# Reshaping an antibody against the amphiphysin SH3 domain

Our target is the SH3 domain of rat amphiphysin: GFLYKVETLHDFEAANSDELTLQRGDVVLVVPSDSEADQDAGWLVGVKESDWLQYRDLATYKGLFPENFTRHLE

We start from this antibody Fv, its heavy chain (HC) and light chain (LC) each numbered sequentially: VH: QVQLVQSGAEVKKPGASVKVSCKASGYTFTRSYLEWVRQAPRQGLEWMGEIRASSGYTRLNQKFKDRVTMTRDTSTSTVYMELSSLRSEDTAVYYCARQIKPGRFQYWGQGTLVTVSS VL: DIVMTQTPLSLSVTPGQPASISCRSSQSLSSDDSIFLLYWYLHKPGQPPQLLIYELSNRASGVPDRFSGSGSGTDFTLKISRVEAEDVGVYYCMQLWNMLPTFGGGTKVEIK

Predicted complex (target, then binder):
Amino acid sequence: GFLYKVETLHDFEAANSDELTLQRGDVVLVVPSDSEADQDAGWLVGVKESDWLQYRDLATYKGLFPENFTRHLE
Amino acid sequence: QVQLVQSGAEVKKPGASVKVSCKASGYTFTRSYLEWVRQAPRQGLEWMGEIRASSGYTRLNQKFKDRVTMTRDTSTSTVYMELSSLRSEDTAVYYCARQIKPGRFQYWGQGTLVTVSS
Amino acid sequence: DIVMTQTPLSLSVTPGQPASISCRSSQSLSSDDSIFLLYWYLHKPGQPPQLLIYELSNRASGVPDRFSGSGSGTDFTLKISRVEAEDVGVYYCMQLWNMLPTFGGGTKVEIK
């Protein structure tokens, strides 16, 4: 499953295939990271809620995004 | 303690390439992202791009995308920035920096002066 | 690209007096929330740049509390409550929208 949800506050365009392109207002389901290095650098891994709702899959469409572009949702 | 040590000053002719190195120590090299920032005379700071030390993946300023290559060597804890097709306006001091979180360029190298002149 | 415009271009300050540096972005850096990807760097003569303020108002490690950052929307300010001789240098704001940093043009601070 996912750990928690965040809301994207700033646009982010993926530069690499392991990154997740986000628009302001996107909700992202945060999943456990496989990389301590990226986590230490302030990057989270997640799936856009829109992709989850369409595909019911937390693995295929996951990607890295910067934590400080988001806020935690309750 | 974290230290970034850059290669020495270079003088190049227009059309040539330059490769600047940045050797990191005092932390686990692969657990950080490294930035390249330059400053030309009478100009401000300009971000050129970043490299993830773990994977080698990069994010580049579109201005330099076709002329800049960033690489790293994990066995020597060193990142490299190569700028090709040099022009006089590329004369600048080139800095590497370690980003500890997005936007937080906390540790900087001493800078490398690259002079491009006929 | 987001253009960051700083004023003034230079500032001459009597030691012990306050200083204020403005930074304006070409588009809003605000969300509907209070997280701002705005940073301040100081480039002292003969030294590499150093981080002063991250994410609008947080002082980086080792930065004295006489430095403070604030702002919203397109207008941002760095304040130095009492300028000291070691504060001489060029101050740059930086934005981080889309993980594509751009710096302001810089504000030179001198002691008179």

Every structure and outcome here is computed, not measured in an experiment.

## 1. HC Y57H and LC E55Y

We begin with mutant HC Y57H, LC E55Y; predicted binding is diminished relative to the starting design. In CDR-H2, the histidine stays against target N16 and D18 and adds a hydrogen bond to D18. In CDR-L2, however, the glutamate's hydrogen bond to target N68 goes, and tyrosine finds no steady partner. That loss may matter, but the pose also shifts, so we cannot separate the changes. The starting design remains our template, meaning the best design so far.

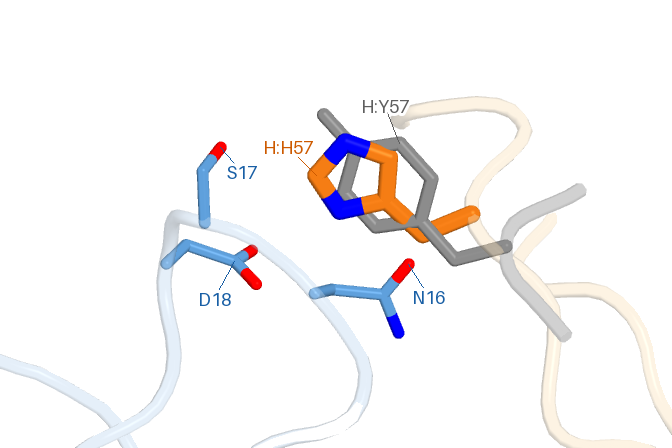
HC Y57H, with the old side chain gray, the new one orange, and target N16, S17 and D18 blue. Dashes in these pictures mark polar contacts in a single prediction; the description keeps to bonds found in a majority of the models.

## 2. HC Y33I

Judged against the template, HC Y33I confers no change in predicted binding. In CDR-H1, isoleucine keeps the tyrosine's contacts with target A41 and W43 but cannot hydrogen-bond to D38. HC R52 swaps its salt bridges from target D18 and E19 to D38, perhaps compensating. We keep the tyrosine.

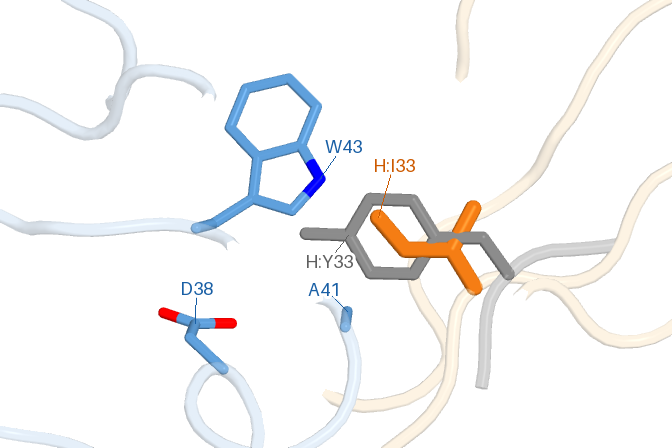
HC Y33I with target D38, A41 and W43.

## 3. HC Y57G and LC D32S

The HC Y57G, LC D32S variant is expected to bind about as well as the template. Glycine removes the ring lying against target N16 and D18 and only grazes N16. In CDR-L1, serine brushes target L9 and R24, where aspartate had no steady contact. The ring looks dispensable, but neither change is kept.

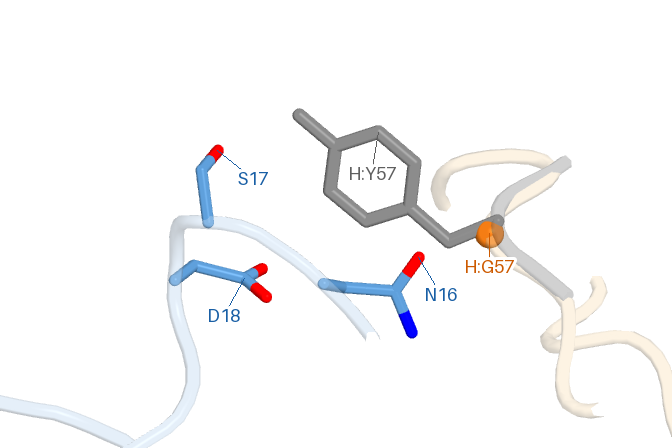
HC Y57G with target N16, S17 and D18.

## 4. HC P102L

Now mutant HC P102L; predicted binding is preserved. This CDR-H3 proline nestles against target G42, P66 and N68, its backbone hydrogen-bonded to N68. With leucine the pose shifts, and it meets target A41 and G42 and bonds backbone to backbone with D40. The trade appears even, and proline stays.

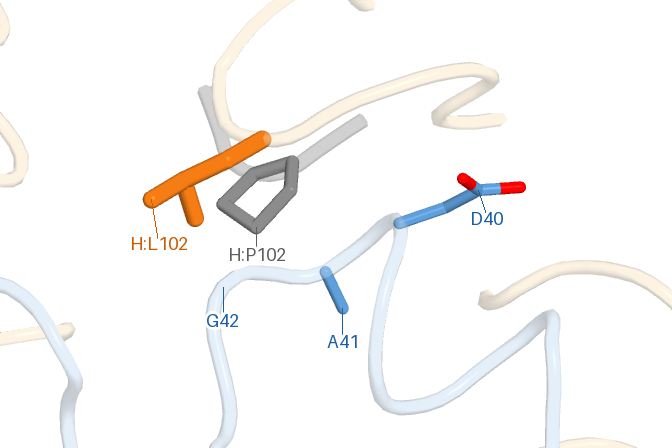
HC P102L with target D40, A41 and G42, the old binder laid onto the new pose.

## 5. HC Y33R and LC M99T

Compared with the template, HC Y33R with LC M99T confers improved predicted binding. Arginine gives up the tyrosine's contacts with target D38 and A41, stays against W43, and forms salt bridges with E19 and D40. A long, positive side chain plausibly suits this tryptophan flanked by acids. In CDR-L3, the smaller threonine keeps target F12 and F69 but here loses the methionine's reach to W43 and P66. We cannot credit either change alone, and both enter the template.

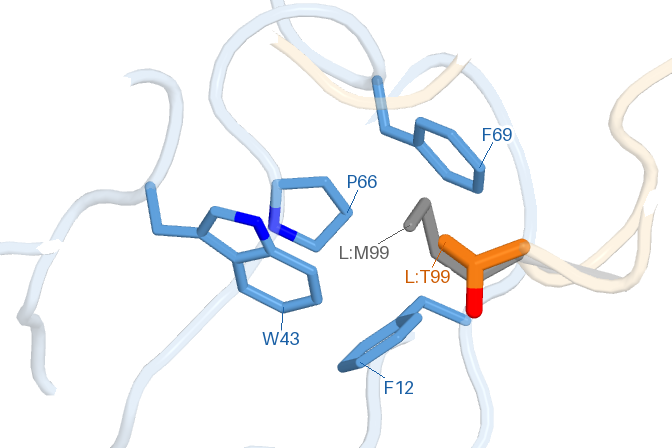
LC M99T with target F12, W43, P66 and F69.

## 6. LC Y39S and LC T99F

The LC Y39S, LC T99F variant is predicted to bind less tightly than the new template. Phenylalanine adds target W43 and P66 to the threonine's F12 and F69. But in CDR-L1, the short serine loses the tyrosine's hydrogen bond to target N68. As in the first variant, a setback accompanies a lost N68 partner, although the bulky phenylalanine could also contribute. We keep neither.

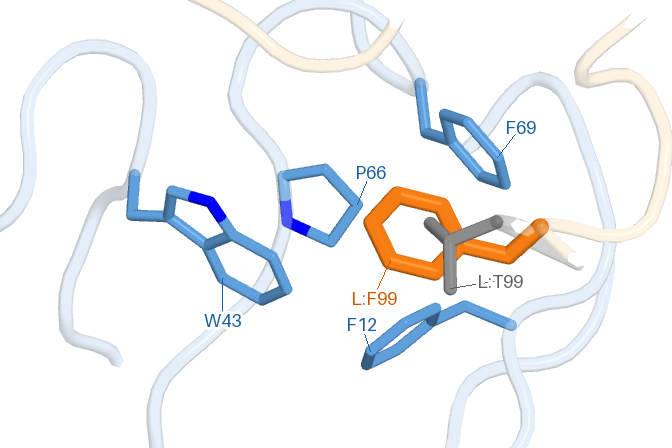
LC T99F with target F12, W43, P66 and F69.

## 7. HC R33W and LC W97K

Take mutant HC R33W, LC W97K; predicted binding is greatly diminished. Tryptophan cannot make the arginine's salt bridges to target E19 and D40, while LC W97, in CDR-L3, had only skimmed target D11. We might therefore suspect the arginine's removal, but the complex cannot be placed reliably, so there are no new contacts to check. The template stands.

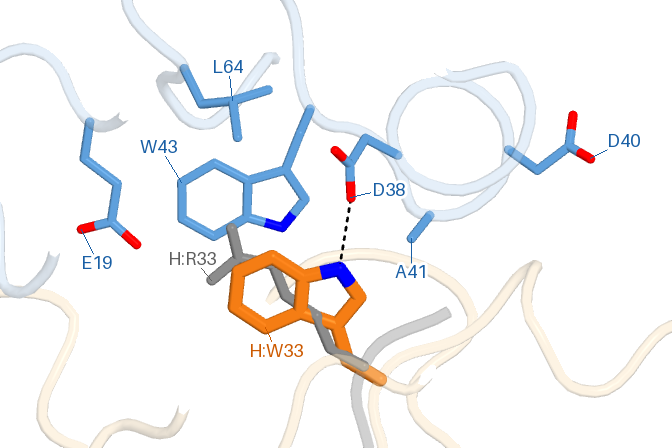
HC R33W with target residues including E19, D40 and W43.

## 8. HC Q99R and LC S34D

Judged against the template, HC Q99R with LC S34D confers sharply diminished predicted binding. In CDR-H3, glutamine's hydrogen bond to target W43 gives way to an arginine that lies against W43, pairs with D40 and bonds to the A41 backbone. In CDR-L1, aspartate loses the serine's faint contact with target L9 and H10. HC K101 also loses its salt bridge to target E67, but these contacts hardly explain so large a drop. Both changes are discarded.

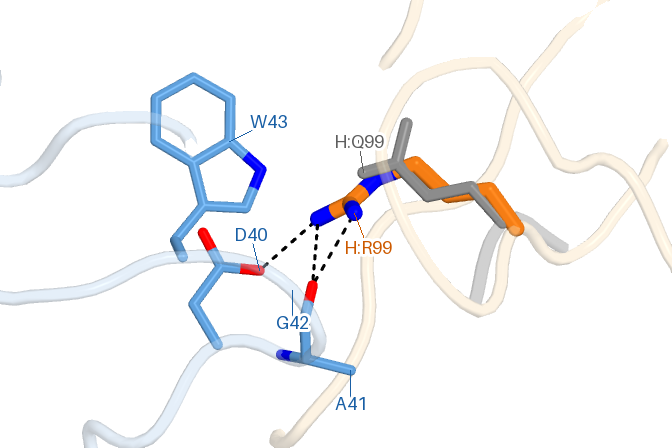
HC Q99R with target D40, A41, G42 and W43.

## 9. LC S34K and LC L37W

The LC S34K, LC L37W variant is expected to bind less tightly than the template. Both changes sit in CDR-L1. Lysine loses the light touch on target L9 and H10, and tryptophan meets H10 and F69 just as leucine did. The backbone of nearby LC I35 loses its hydrogen bond to target H10, suggesting that extra bulk disturbs this loop. We set both aside.

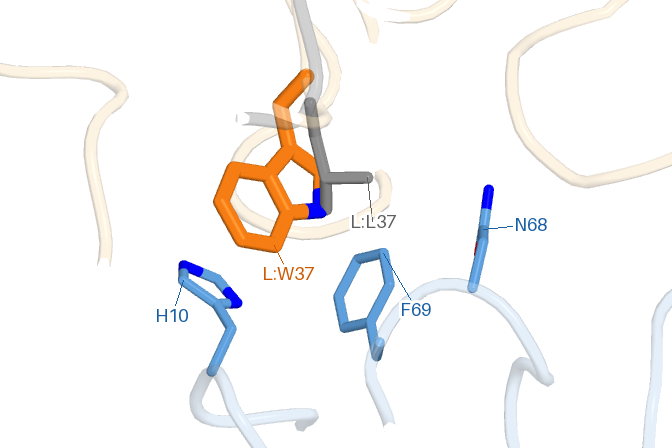
LC L37W with target H10, N68 and F69.

## 10. LC D32Q

For mutant LC D32Q, computed binding is preserved. The aspartate has no steady partner, and glutamine only brushes target E7. Its CDR-L1 neighbors gain some packing while LC N98 lets go of target E13. The position seems tolerant, and the template is unchanged.

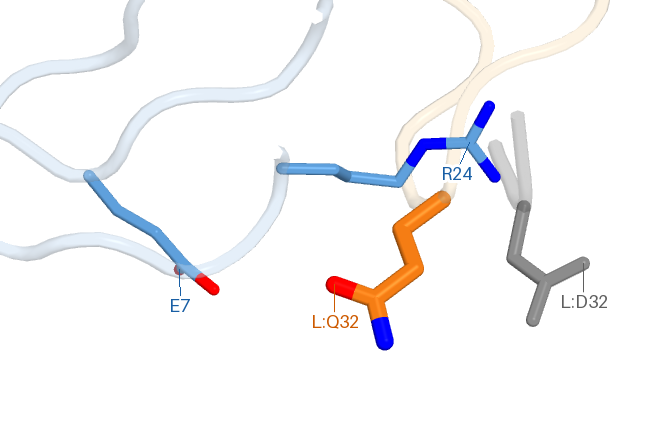
LC D32Q with target E7 and R24.

## 11. HC T58R

Set against the template, HC T58R makes no appreciable difference to predicted binding. This CDR-H2 residue hydrogen-bonds to target N16 through its backbone, which arginine does too. The added charge finds no partner, probably explaining the lack of gain. Threonine stays.

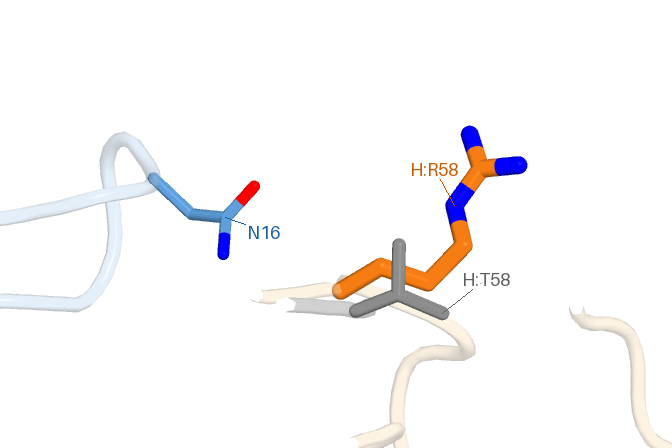
HC T58R with target N16.

## 12. LC L29F

The LC L29F variant is predicted to bind slightly more tightly than the template. Leucine and phenylalanine alike only graze target H10 from CDR-L1, and no contact is gained elsewhere. The interface does not explain this small improvement, but we carry the change forward.

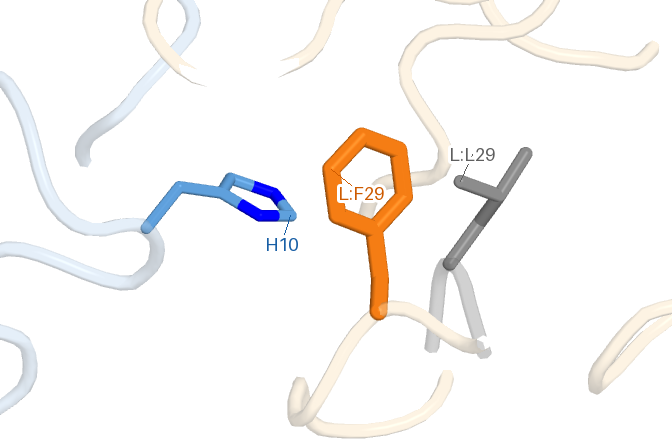
LC L29F with target H10.

## 13. HC T30Y and HC R52H

Consider mutant HC T30Y, HC R52H; predicted binding is greatly diminished. In CDR-H1, tyrosine settles against target A37, which threonine only skimmed. But the CDR-H2 arginine had salt bridges to target D18 and D40, a hydrogen bond to the D38 backbone and contact with L64. Histidine, shorter and mostly neutral, keeps none of these, and HC R33 loses target D40 too. The arginine's removal is the likelier cause, though it is not isolated. Neither change survives.

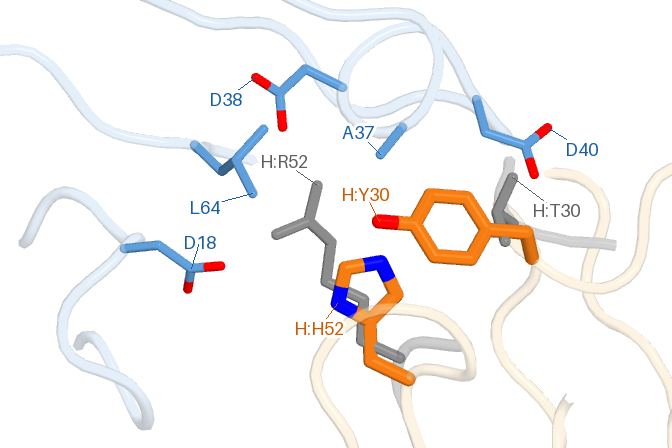
HC R52H and HC T30Y with target D18, A37, D38, D40 and L64.

## 14. HC R98T

Judged against the template, HC R98T confers no change in modelled binding. This CDR-H3 arginine scarcely reaches target A41, and threonine has no steady contact. An arginine without a target acid to pair with seems replaceable here. The template stays as it is.

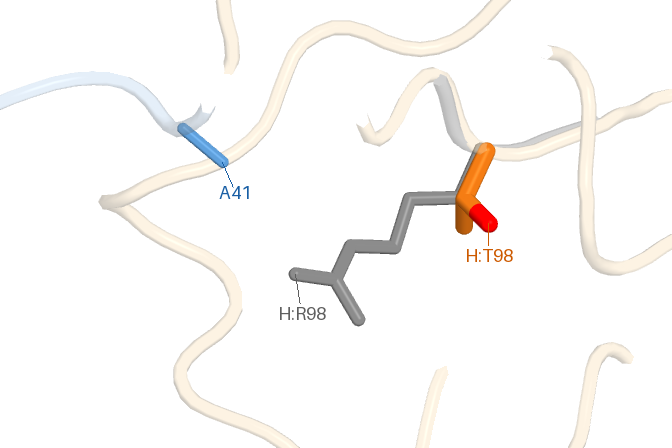
HC R98T with target A41.

## 15. HC Y57G and LC S31D

The HC Y57G, LC S31D variant is expected to bind slightly more tightly than the template. Glycine again gives up the ring's packing against target N16 and D18. In CDR-L1, a serine that brushed target L9 and R24 becomes an aspartate salt-bridged to R24. Since the earlier glycine variant was neutral, this charge pair is a plausible explanation, though untested alone. Both changes join the template.

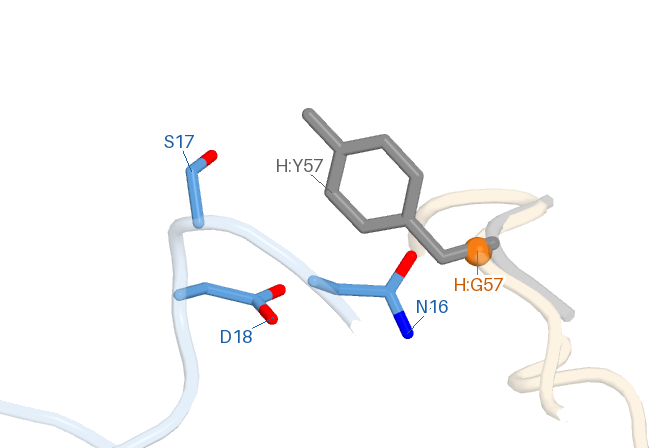
HC Y57G with target N16, S17 and D18.

## 16. HC R52K and HC K101N

Here is mutant HC R52K, HC K101N; predicted binding is preserved. Lysine loses target D18 and L64 but keeps the D40 salt bridge and bonds to the A37 backbone. In CDR-H3, asparagine only skims target G42 and N68, where the old lysine rested. Recalling the histidine variant, we can infer that HC 52 benefits from a positive charge reaching target D40. Neither change is adopted.

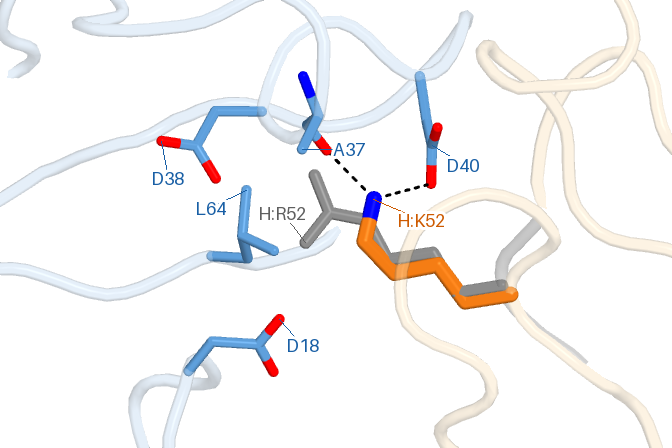
HC R52K with target D18, A37, D38, D40 and L64.

## What this target wants

Our best design carries HC Y33R and Y57G with LC L29F, S31D and M99T. It is predicted to bind far better than the start, with a confidently modelled interface.

Its sequence is: VH: QVQLVQSGAEVKKPGASVKVSCKASGYTFTRSRLEWVRQAPRQGLEWMGEIRASSGGTRLNQKFKDRVTMTRDTSTSTVYMELSSLRSEDTAVYYCARQIKPGRFQYWGQGTLVTVSS VL: DIVMTQTPLSLSVTPGQPASISCRSSQSFSDDDSIFLLYWYLHKPGQPPQLLIYELSNRASGVPDRFSGSGSGTDFTLKISRVEAEDVGVYYCMQLWNTLPTFGGGTKVEIK

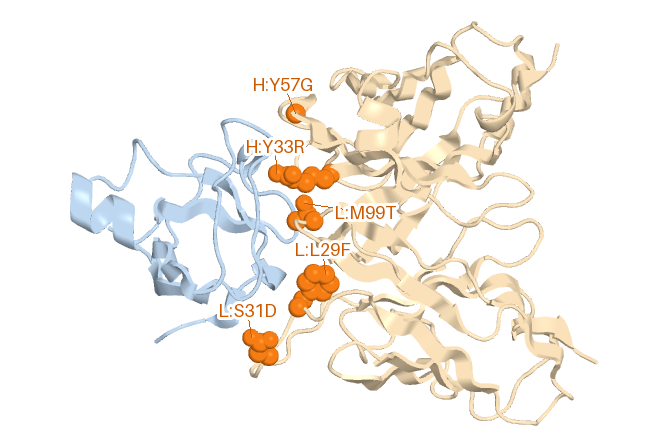
The final complex, with the target pale blue, the binder pale orange and the changed side chains as orange spheres.

The predictions favor long, positive side chains facing the target's acids: HC R33 at E19 and D40, arginine or lysine at HC 52 reaching D40, and HC R59, never varied, at E19. Placement appears to matter, since the extra arginine at HC 58 adds nothing, and the variant with one at HC 99 fares far worse than with glutamine bonding to target W43. Opposite target R24, an acid at LC 31 may help a little.

They also favor modestly sized side chains on the target's aromatic surface: LC L37 against H10 and F69, HC P102 against W43 and P66, and LC T99, which in the final model reaches F12, W43, P66 and F69. LC Y39 and LC E55 supply hydrogen bonds to target N68, while HC 57 needs no ring.

With the caution that the setbacks all involve paired changes, the predictions argue against stripping the charge from HC 33 or HC 52, crowding CDR-L1 around LC 34 and LC 37, or removing the partners of target N68.